Biochemist: The target is a STAS domain-containing protein: MPVLKIGRVLLVSIQTDLDDRAVLDLQEDLSERVVTSGAAGVVIDISALEIVDSFVGRMLATIAAVSRLLGAETVVVGMRPPVAMTLVELGLSLPGVRTALNLERGLVLVRRLSAETE

The starting nanobody, numbered sequentially, is: QVQLQESGGGLVQPGGSLRLSCTASESLSDIYAMGWYRQISGKERELVARIYLDDGSTDYSDSVKGRFTITRDNTKNTVYLQMNSLKRGDTAVYYCNALPFGEDLIELIWGQGTQVTVSS

The two are predicted to dock like this:
Amino acid sequence: MPVLKIGRVLLVSIQTDLDDRAVLDLQEDLSERVVTSGAAGVVIDISALEIVDSFVGRMLATIAAVSRLLGAETVVVGMRPPVAMTLVELGLSLPGVRTALNLERGLVLVRRLSAETE
Amino acid sequence: QVQLQESGGGLVQPGGSLRLSCTASESLSDIYAMGWYRQISGKERELVARIYLDDGSTDYSDSVKGRFTITRDNTKNTVYLQMNSLKRGDTAVYYCNALPFGEDLIELIWGQGTQVTVSS
């Protein structure tokens, strides 16, 4: 999955039908891009996800944790209500992950959070 | 923080009806989902009914399908649980909950709980 850069923010959209390999490749690529670009934030658009499992949930939490250690804030956008409920039912706290309604709001939020921590 | 105000409940005979209400302190457009769970004495909390506030779709546990109906009133920021054909096995504390949309971590917000007792 392509990782785009908009200013100091990395953007990735999660596609439907992710397999485990694609998720691991994304985690590795995104972590490398945070380091090499010096990104202040990461926005992950999950609006294409209709179903989420514990593997995807843990990978979102891992991306956020690694990015935070590297100085970047993580915002997830486009979460559908059944997906949100599934994450809660699975007991996935997603520490360090913030949410916003859509990409526009997510970009505003991640820039605000990054400014607050600098 | 979203706050939930519950009302309704009480003592009712088998076959009777009750309507529970749960009012959110925010607009329902800022909430992913609302619903009720119940805790039957000696058991874990279980889902009763849920409404997803984007499209109005609903989930019901098998034990209440056809007897309970969850609805919403966006102008009052309230969801209702109409409970018909109540059985003794429906006796429980009923907890309204909400999954609000926000910037913070995903977490259910719970009401205080409402006792429903079905007894002759």

All structures and binding effects here are computed predictions, not measurements.

What happens with p.Tyr52Pro, p.Leu99Ala and p.Glu103Asp in the binder?

Structural biologist: Tyr52 in CDR2 rests on target Pro81 and Pro82. In CDR3, Leu99 covers target Ala84, Met85 and Val88, while Glu103 grazes target Arg98 and Arg112. Predicted affinity decreases sharply, and no reliable pose emerges. Shrinking two nonpolar contacts probably costs too much.

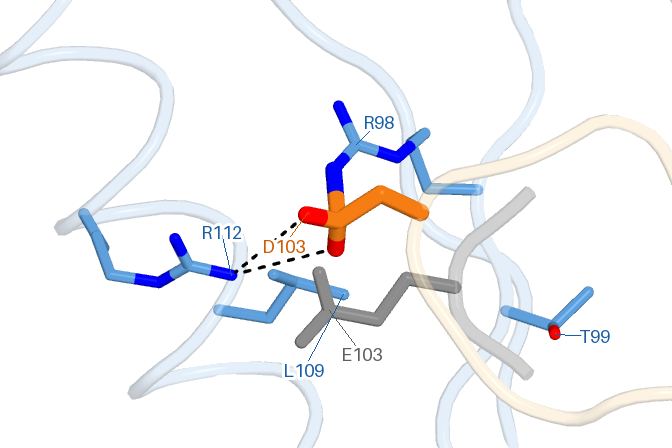
Binder p.Glu103Asp near target Arg98 and Arg112, with old side chains gray, new ones orange and target residues blue. These views use one predicted model apiece and draw its polar contacts as dashes; the text counts only contacts that most of the models share.

Biochemist: What about p.Phe101Leu?

Structural biologist: This CDR3 ring lies against target Thr99, Ala100 and Leu101. Computed binding goes down. Leucine makes no lasting contact, so its shape may suit this patch poorly.

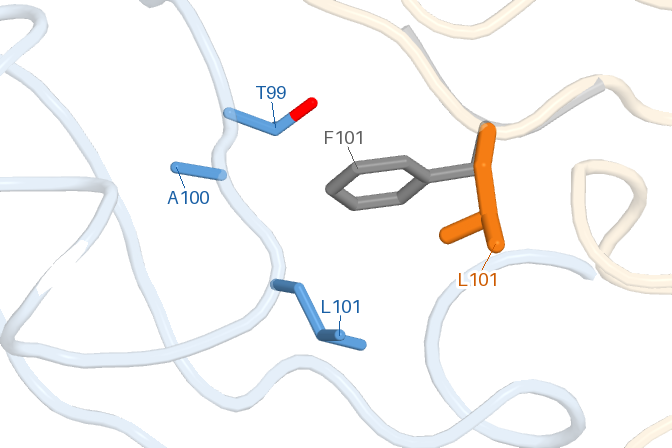
p.Phe101Leu beside target Thr99, Ala100 and Leu101.

Biochemist: And p.Tyr52Phe with p.Asp104Gly?

Structural biologist: Tyr52 covers the target's two prolines, and Asp104 forms a salt bridge with target Arg98. Predicted affinity hardly changes. Phe52 keeps both prolines and adds target Met85, while Gly104 loses the bridge. Neither hydroxyl nor bridge seems essential.

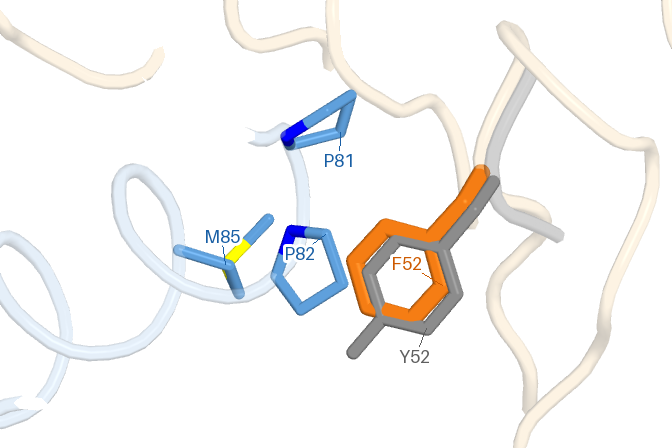
p.Tyr52Phe beside target Pro81, Pro82 and Met85.

Biochemist: How do p.Arg50Lys and p.Leu99Val fare?

Structural biologist: Arg50 in CDR2 touches target Met85 and pairs with target Glu89, and Leu99 sits on the helix carrying Met85. The variant is predicted to bind far more weakly, with no dependable pose. Charge and hydrophobicity are preserved, so reach or shape may matter at either site.

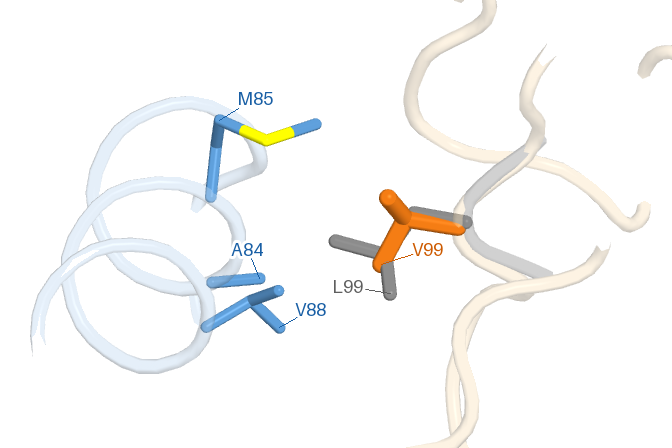
p.Leu99Val, overlaid on the earlier pose, by target Ala84, Met85 and Val88.

Biochemist: What about p.Asp54Asn, p.Glu103Asp and p.Ile106Thr?

Structural biologist: Asp54 in CDR2 touches target Pro81, Glu103 skims the target arginines, and Ile106 in CDR3 meets target Met79 and Val88. Computed binding holds steady. Thr106 makes little contact, but Asn54 keeps Pro81, Asp103 gains a backbone hydrogen bond to Arg98, and binder Leu108 reaches target Met85, perhaps compensating.

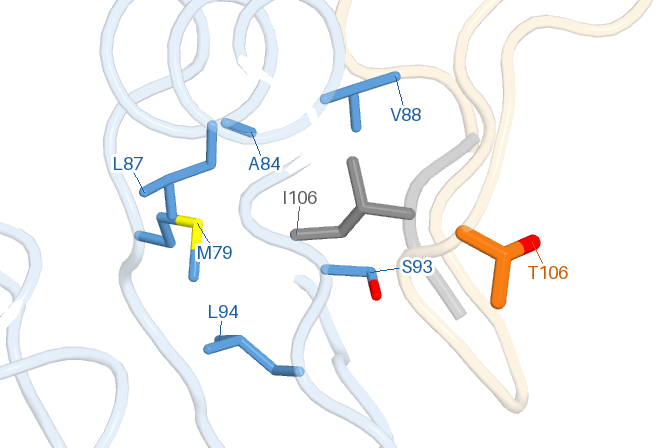
p.Ile106Thr near target Met79, Val88 and Ser93.

Biochemist: Suppose p.Glu103Ala accompanies p.Asp104Gly?

Structural biologist: Both acids face target Arg98, with Asp104 making the salt bridge. The pair is computed to be neutral. The bridge disappears and Ala103 forms a backbone hydrogen bond to Arg98, suggesting these charges are dispensable.

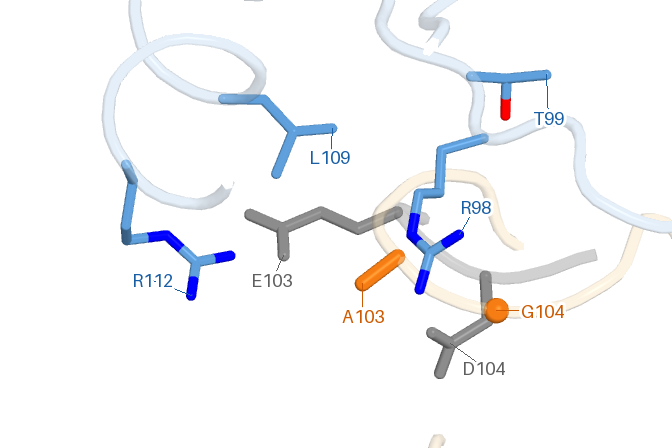
p.Glu103Ala and p.Asp104Gly near target Arg98 and Arg112.

Biochemist: And p.Tyr52Glu with p.Glu103Asp?

Structural biologist: Tyr52 lies on the target prolines, whereas Glu103 is peripheral. Predicted affinity decreases steeply, leaving the pose uncertain. Asp103 was tolerated in another combination, so I suspect the charge replacing a ring against nonpolar prolines.

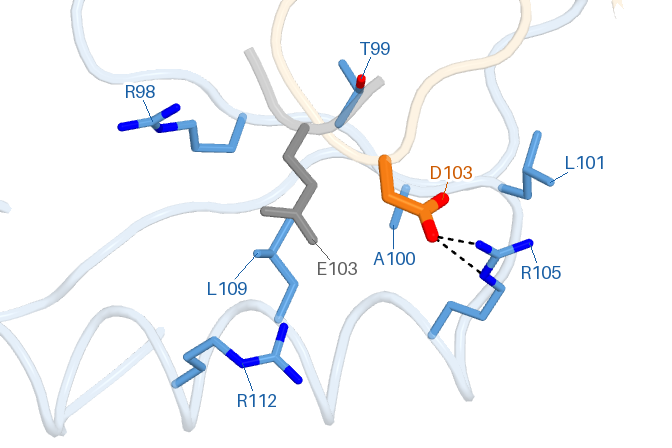
p.Glu103Asp near target Arg98 and Arg112.

Biochemist: What do p.Ala33Leu, p.Arg50Asn and p.Glu103Arg do?

Structural biologist: Ala33 in CDR1 brushes target Met85, Arg50 contacts target Met85 and Glu89, and Glu103 lies near the target arginines. They are computed to be strongly unfavorable, without a credible pose. Crowding, a lost salt bridge or charge repulsion could each contribute.

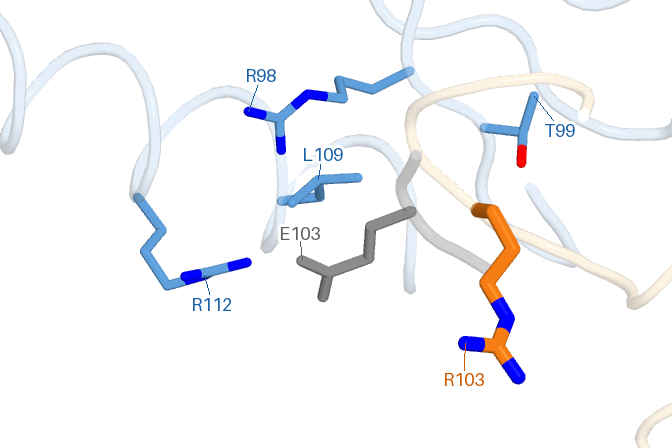
p.Glu103Arg, overlaid on the earlier pose, near target Arg98 and Arg112.

Biochemist: How about p.Asp54Gly, p.Gly102Ala and p.Glu103Asp?

Structural biologist: Asp54 touches target Pro81, Gly102 makes a backbone hydrogen bond to target Thr99, and Glu103 has only glancing contacts. Computed binding goes far down, and the pose is unresolved. The loop may need glycine's flexibility at 102, though this variant cannot isolate that.

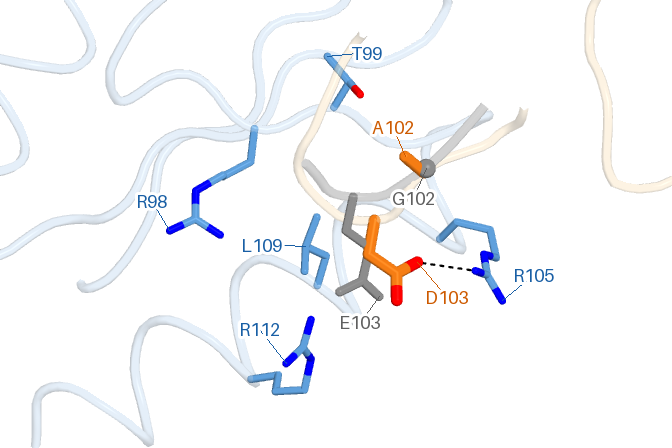
p.Gly102Ala and p.Glu103Asp near target Arg98 and Thr99.

Biochemist: What happens with p.Ile106Phe?

Structural biologist: Ile106 sits against target Met79 and Val88. Predicted affinity increases, and this becomes the baseline. Phe106 keeps both, adds target Ala84, Leu94 and Thr99, and hydrogen-bonds backbone to backbone with target Val97. Binder Tyr37 also bonds to target Glu89. The ring probably fills a hydrophobic hollow more completely.

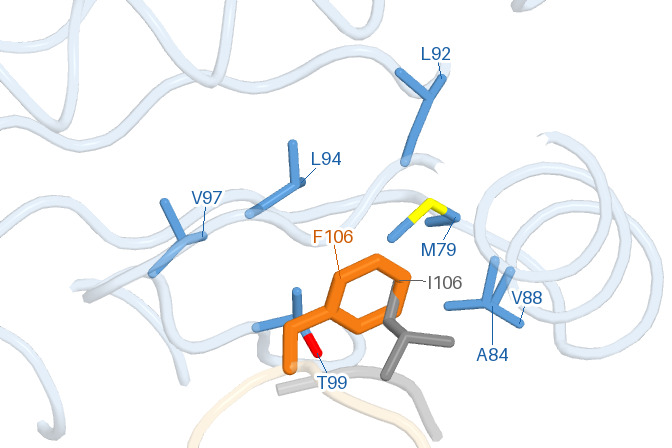
p.Ile106Phe among target Met79, Ala84, Val88 and Leu94.

Biochemist: And p.Phe101Ser on that baseline?

Structural biologist: Phe101 now contacts target Thr99 and Leu101. Computed binding is essentially unchanged. Serine scarcely reaches either, but binder Asp30 pairs with target Arg105, and binder Tyr32 settles onto target Met79 and Thr99. A small residue may let CDR1 make up the loss.

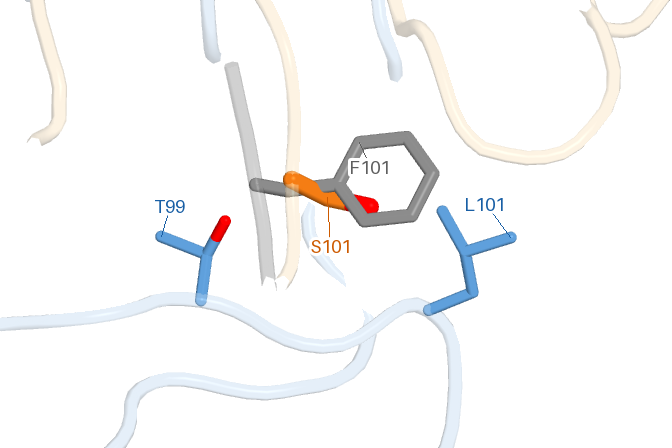
p.Phe101Ser beside target Thr99 and Leu101.

Biochemist: What about p.Phe101Thr, p.Asp104Gly and p.Leu105Lys?

Structural biologist: Phe101 has those same partners, Asp104 now only grazes target Arg98, and Leu105 lies on target Gly96 and Arg98. The variant is predicted to bind more tightly, so all three carry forward. Thr101 contacts target Thr99, Ala100 and Leu101, the CDR1 gains seen with serine recur, and Gly104 and Lys105 make little contact. Threonine may combine compactness with packing, but its share is unproven.

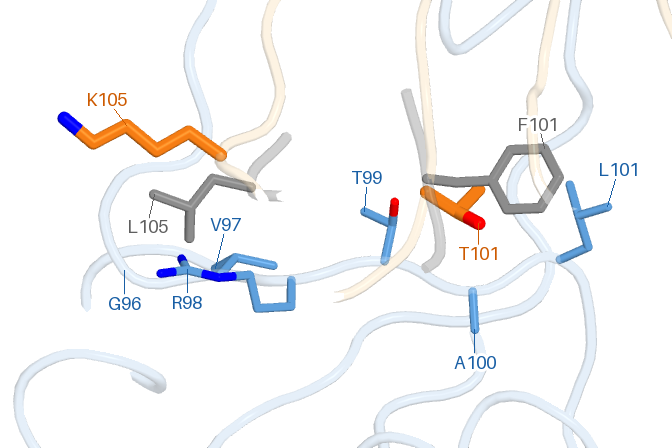
p.Phe101Thr and p.Leu105Lys along target Gly96 to Leu101.

Biochemist: How do p.Asp55Asn and p.Glu103Ala fare?

Structural biologist: Asp55 in CDR2 has no stable partner. Glu103 now has a backbone bond to target Arg98, pairs with target Arg112 and touches target Leu113, but sits near target Glu116. Predicted affinity stays level. Asn55 remains unengaged and Ala103 keeps only the backbone bond, so lost attraction and relieved repulsion may cancel.

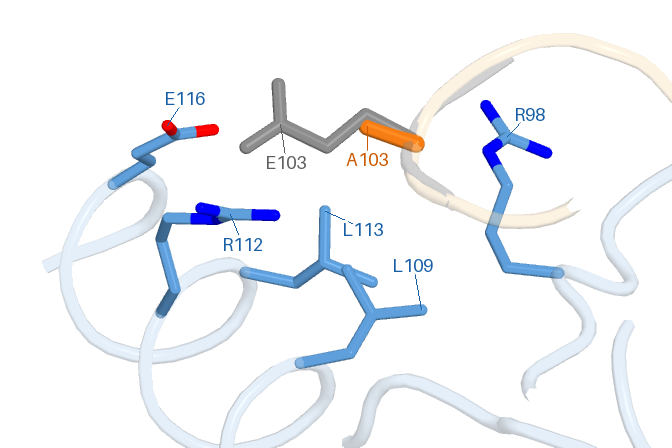
p.Glu103Ala near target Arg98, Arg112 and Glu116.

Biochemist: And p.Tyr32Leu, p.Asp54Val and p.Thr101Gln?

Structural biologist: Tyr32 spans target Met79, Pro81, Ala84, Thr99 and Leu101, hydrogen-bonding to Thr99. Asp54 touches target Pro81, and Thr101 follows the target's Thr99 to Leu101. Computed binding goes down heavily. All three replacements barely reach the target, and binder Asp30 loses its salt bridge, suggesting this whole flank loosens.

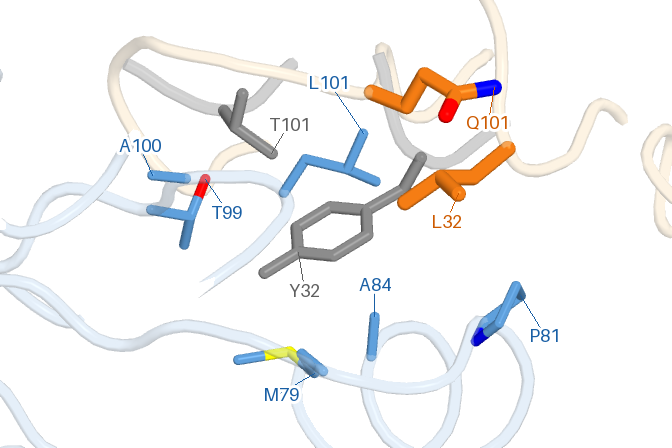
p.Tyr32Leu and p.Thr101Gln near target Met79, Pro81 and Leu101.

Biochemist: What about p.Glu103Ala with p.Glu107Val?

Structural biologist: Glu103 lies near both target Arg112 and Glu116, and Glu107 in CDR3 just brushes target Val88. The pair is computed to be favorable and joins the baseline. Binder Gly102 gains backbone bonds to target Arg98 and Thr99, and Ala103 to Thr99, though binder Tyr32 and Tyr37 lose hydrogen bonds. Val107 still hardly touches. Since Ala103 appeared in neutral variants, valine may help indirectly by reseating the loop.

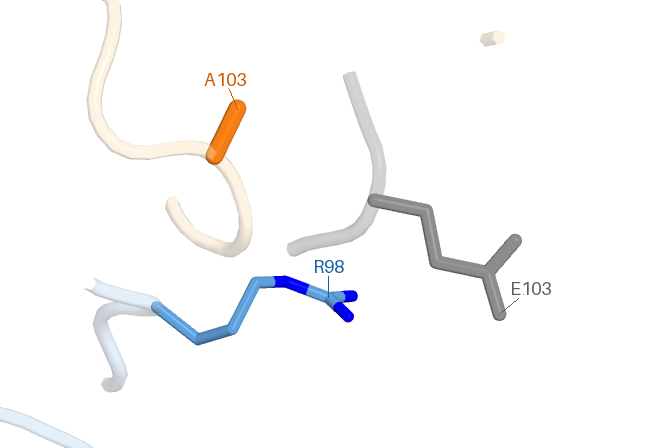
p.Glu103Ala by target Arg98, with the old binder overlaid on the new pose.

Biochemist: What does p.Phe106Leu do?

Structural biologist: Phe106 nestles among target Met79, Ala84, Leu87, Val88 and Leu94. Predicted affinity decreases. Leucine trades Ala84 for target Ser93, and binder Gly102 and Ala103 lose backbone bonds to target Thr99. The larger ring apparently both fills the hollow and positions the loop.

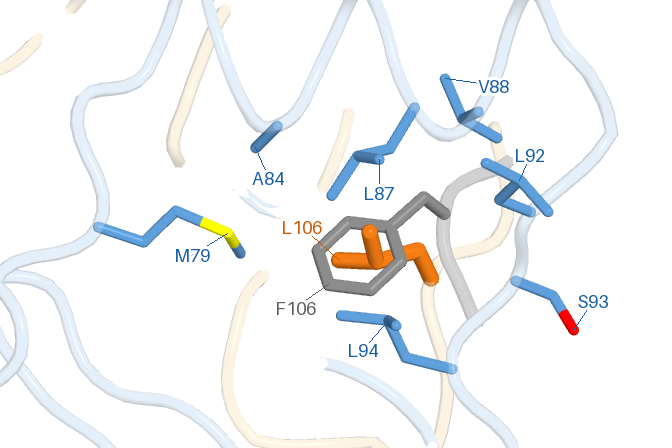
p.Phe106Leu among target Met79, Ala84, Leu87 and Leu94.

Biochemist: And p.Tyr32Met?

Structural biologist: Tyr32 covers target Met79, Pro81, Ala84 and Leu101. The variant is predicted to bind much more weakly. Methionine keeps the first three, but both it and binder Thr101 lose target Leu101, and Ala103 loses its backbone bond. A broad, rigid ring probably supports neighboring contacts better than a flexible chain.

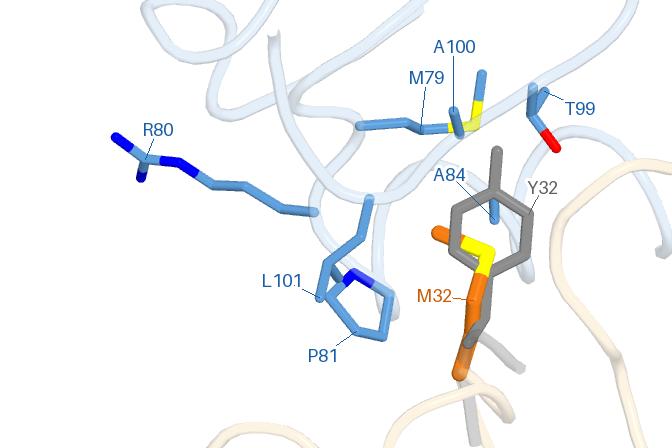
p.Tyr32Met beside target Met79, Pro81, Ala84 and Leu101.

Biochemist: How about p.Tyr32Gln, p.Tyr52Phe and p.Gly102Asp?

Structural biologist: Tyr32 covers that same patch, Tyr52 the target prolines, and Gly102 makes backbone bonds with target Arg98 and Thr99. Computed binding goes down drastically, with no trustworthy pose. Phe52 was tolerated earlier, so losing the ring at 32 or glycine at 102 is the likelier cause.

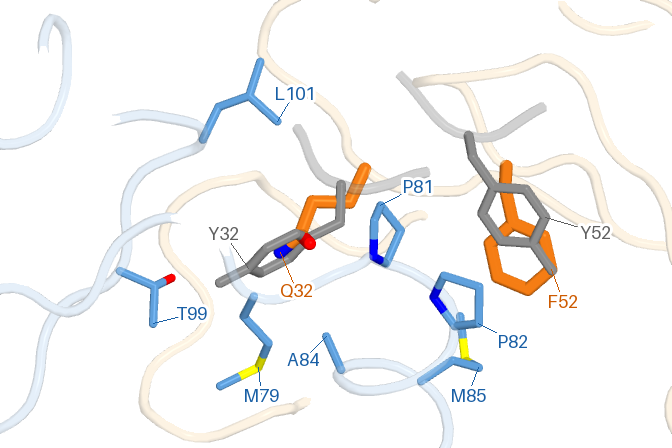
p.Tyr32Gln and p.Tyr52Phe near target Met79, Pro81 and Pro82.

Biochemist: Which design is best overall?

Structural biologist: The baseline carrying p.Phe101Thr, p.Glu103Ala, p.Asp104Gly, p.Leu105Lys, p.Ile106Phe and p.Glu107Val is predicted to bind far more tightly than the start, with a confidently modeled interface: QVQLQESGGGLVQPGGSLRLSCTASESLSDIYAMGWYRQISGKERELVARIYLDDGSTDYSDSVKGRFTITRDNTKNTVYLQMNSLKRGDTAVYYCNALPTGAGKFVLIWGQGTQVTVSS

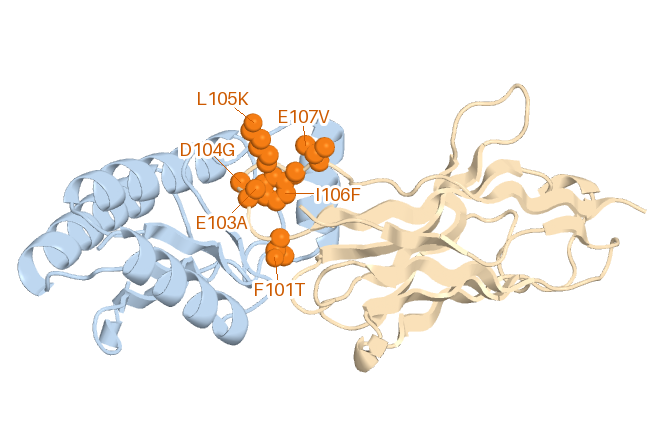
The final complex, with the target pale blue, the binder pale orange and mutated side chains as orange spheres.

Biochemist: What does this target want from a binder?

Structural biologist: The predictions favor covering its nonpolar surface from Met79 to Leu94 with binder Tyr32 and Phe106, the best-supported choices, plus an aromatic ring at 52, Leu99, Leu108 and the long Arg50. They also favor compact residues at binder 101 to 104, which let the loop's backbone bond along the target's Val97 to Thr99. Binder Asp30 adds a salt bridge to target Arg105, whereas the acids at 103 and 104 appear expendable.

The predictions argue against replacing the rings at 32 and 106 with aliphatic chains, and against leucine at 101. Shortening 50 or 99, removing the ring at 52 and replacing Gly102 also look risky, although those mutations appear only in combinations.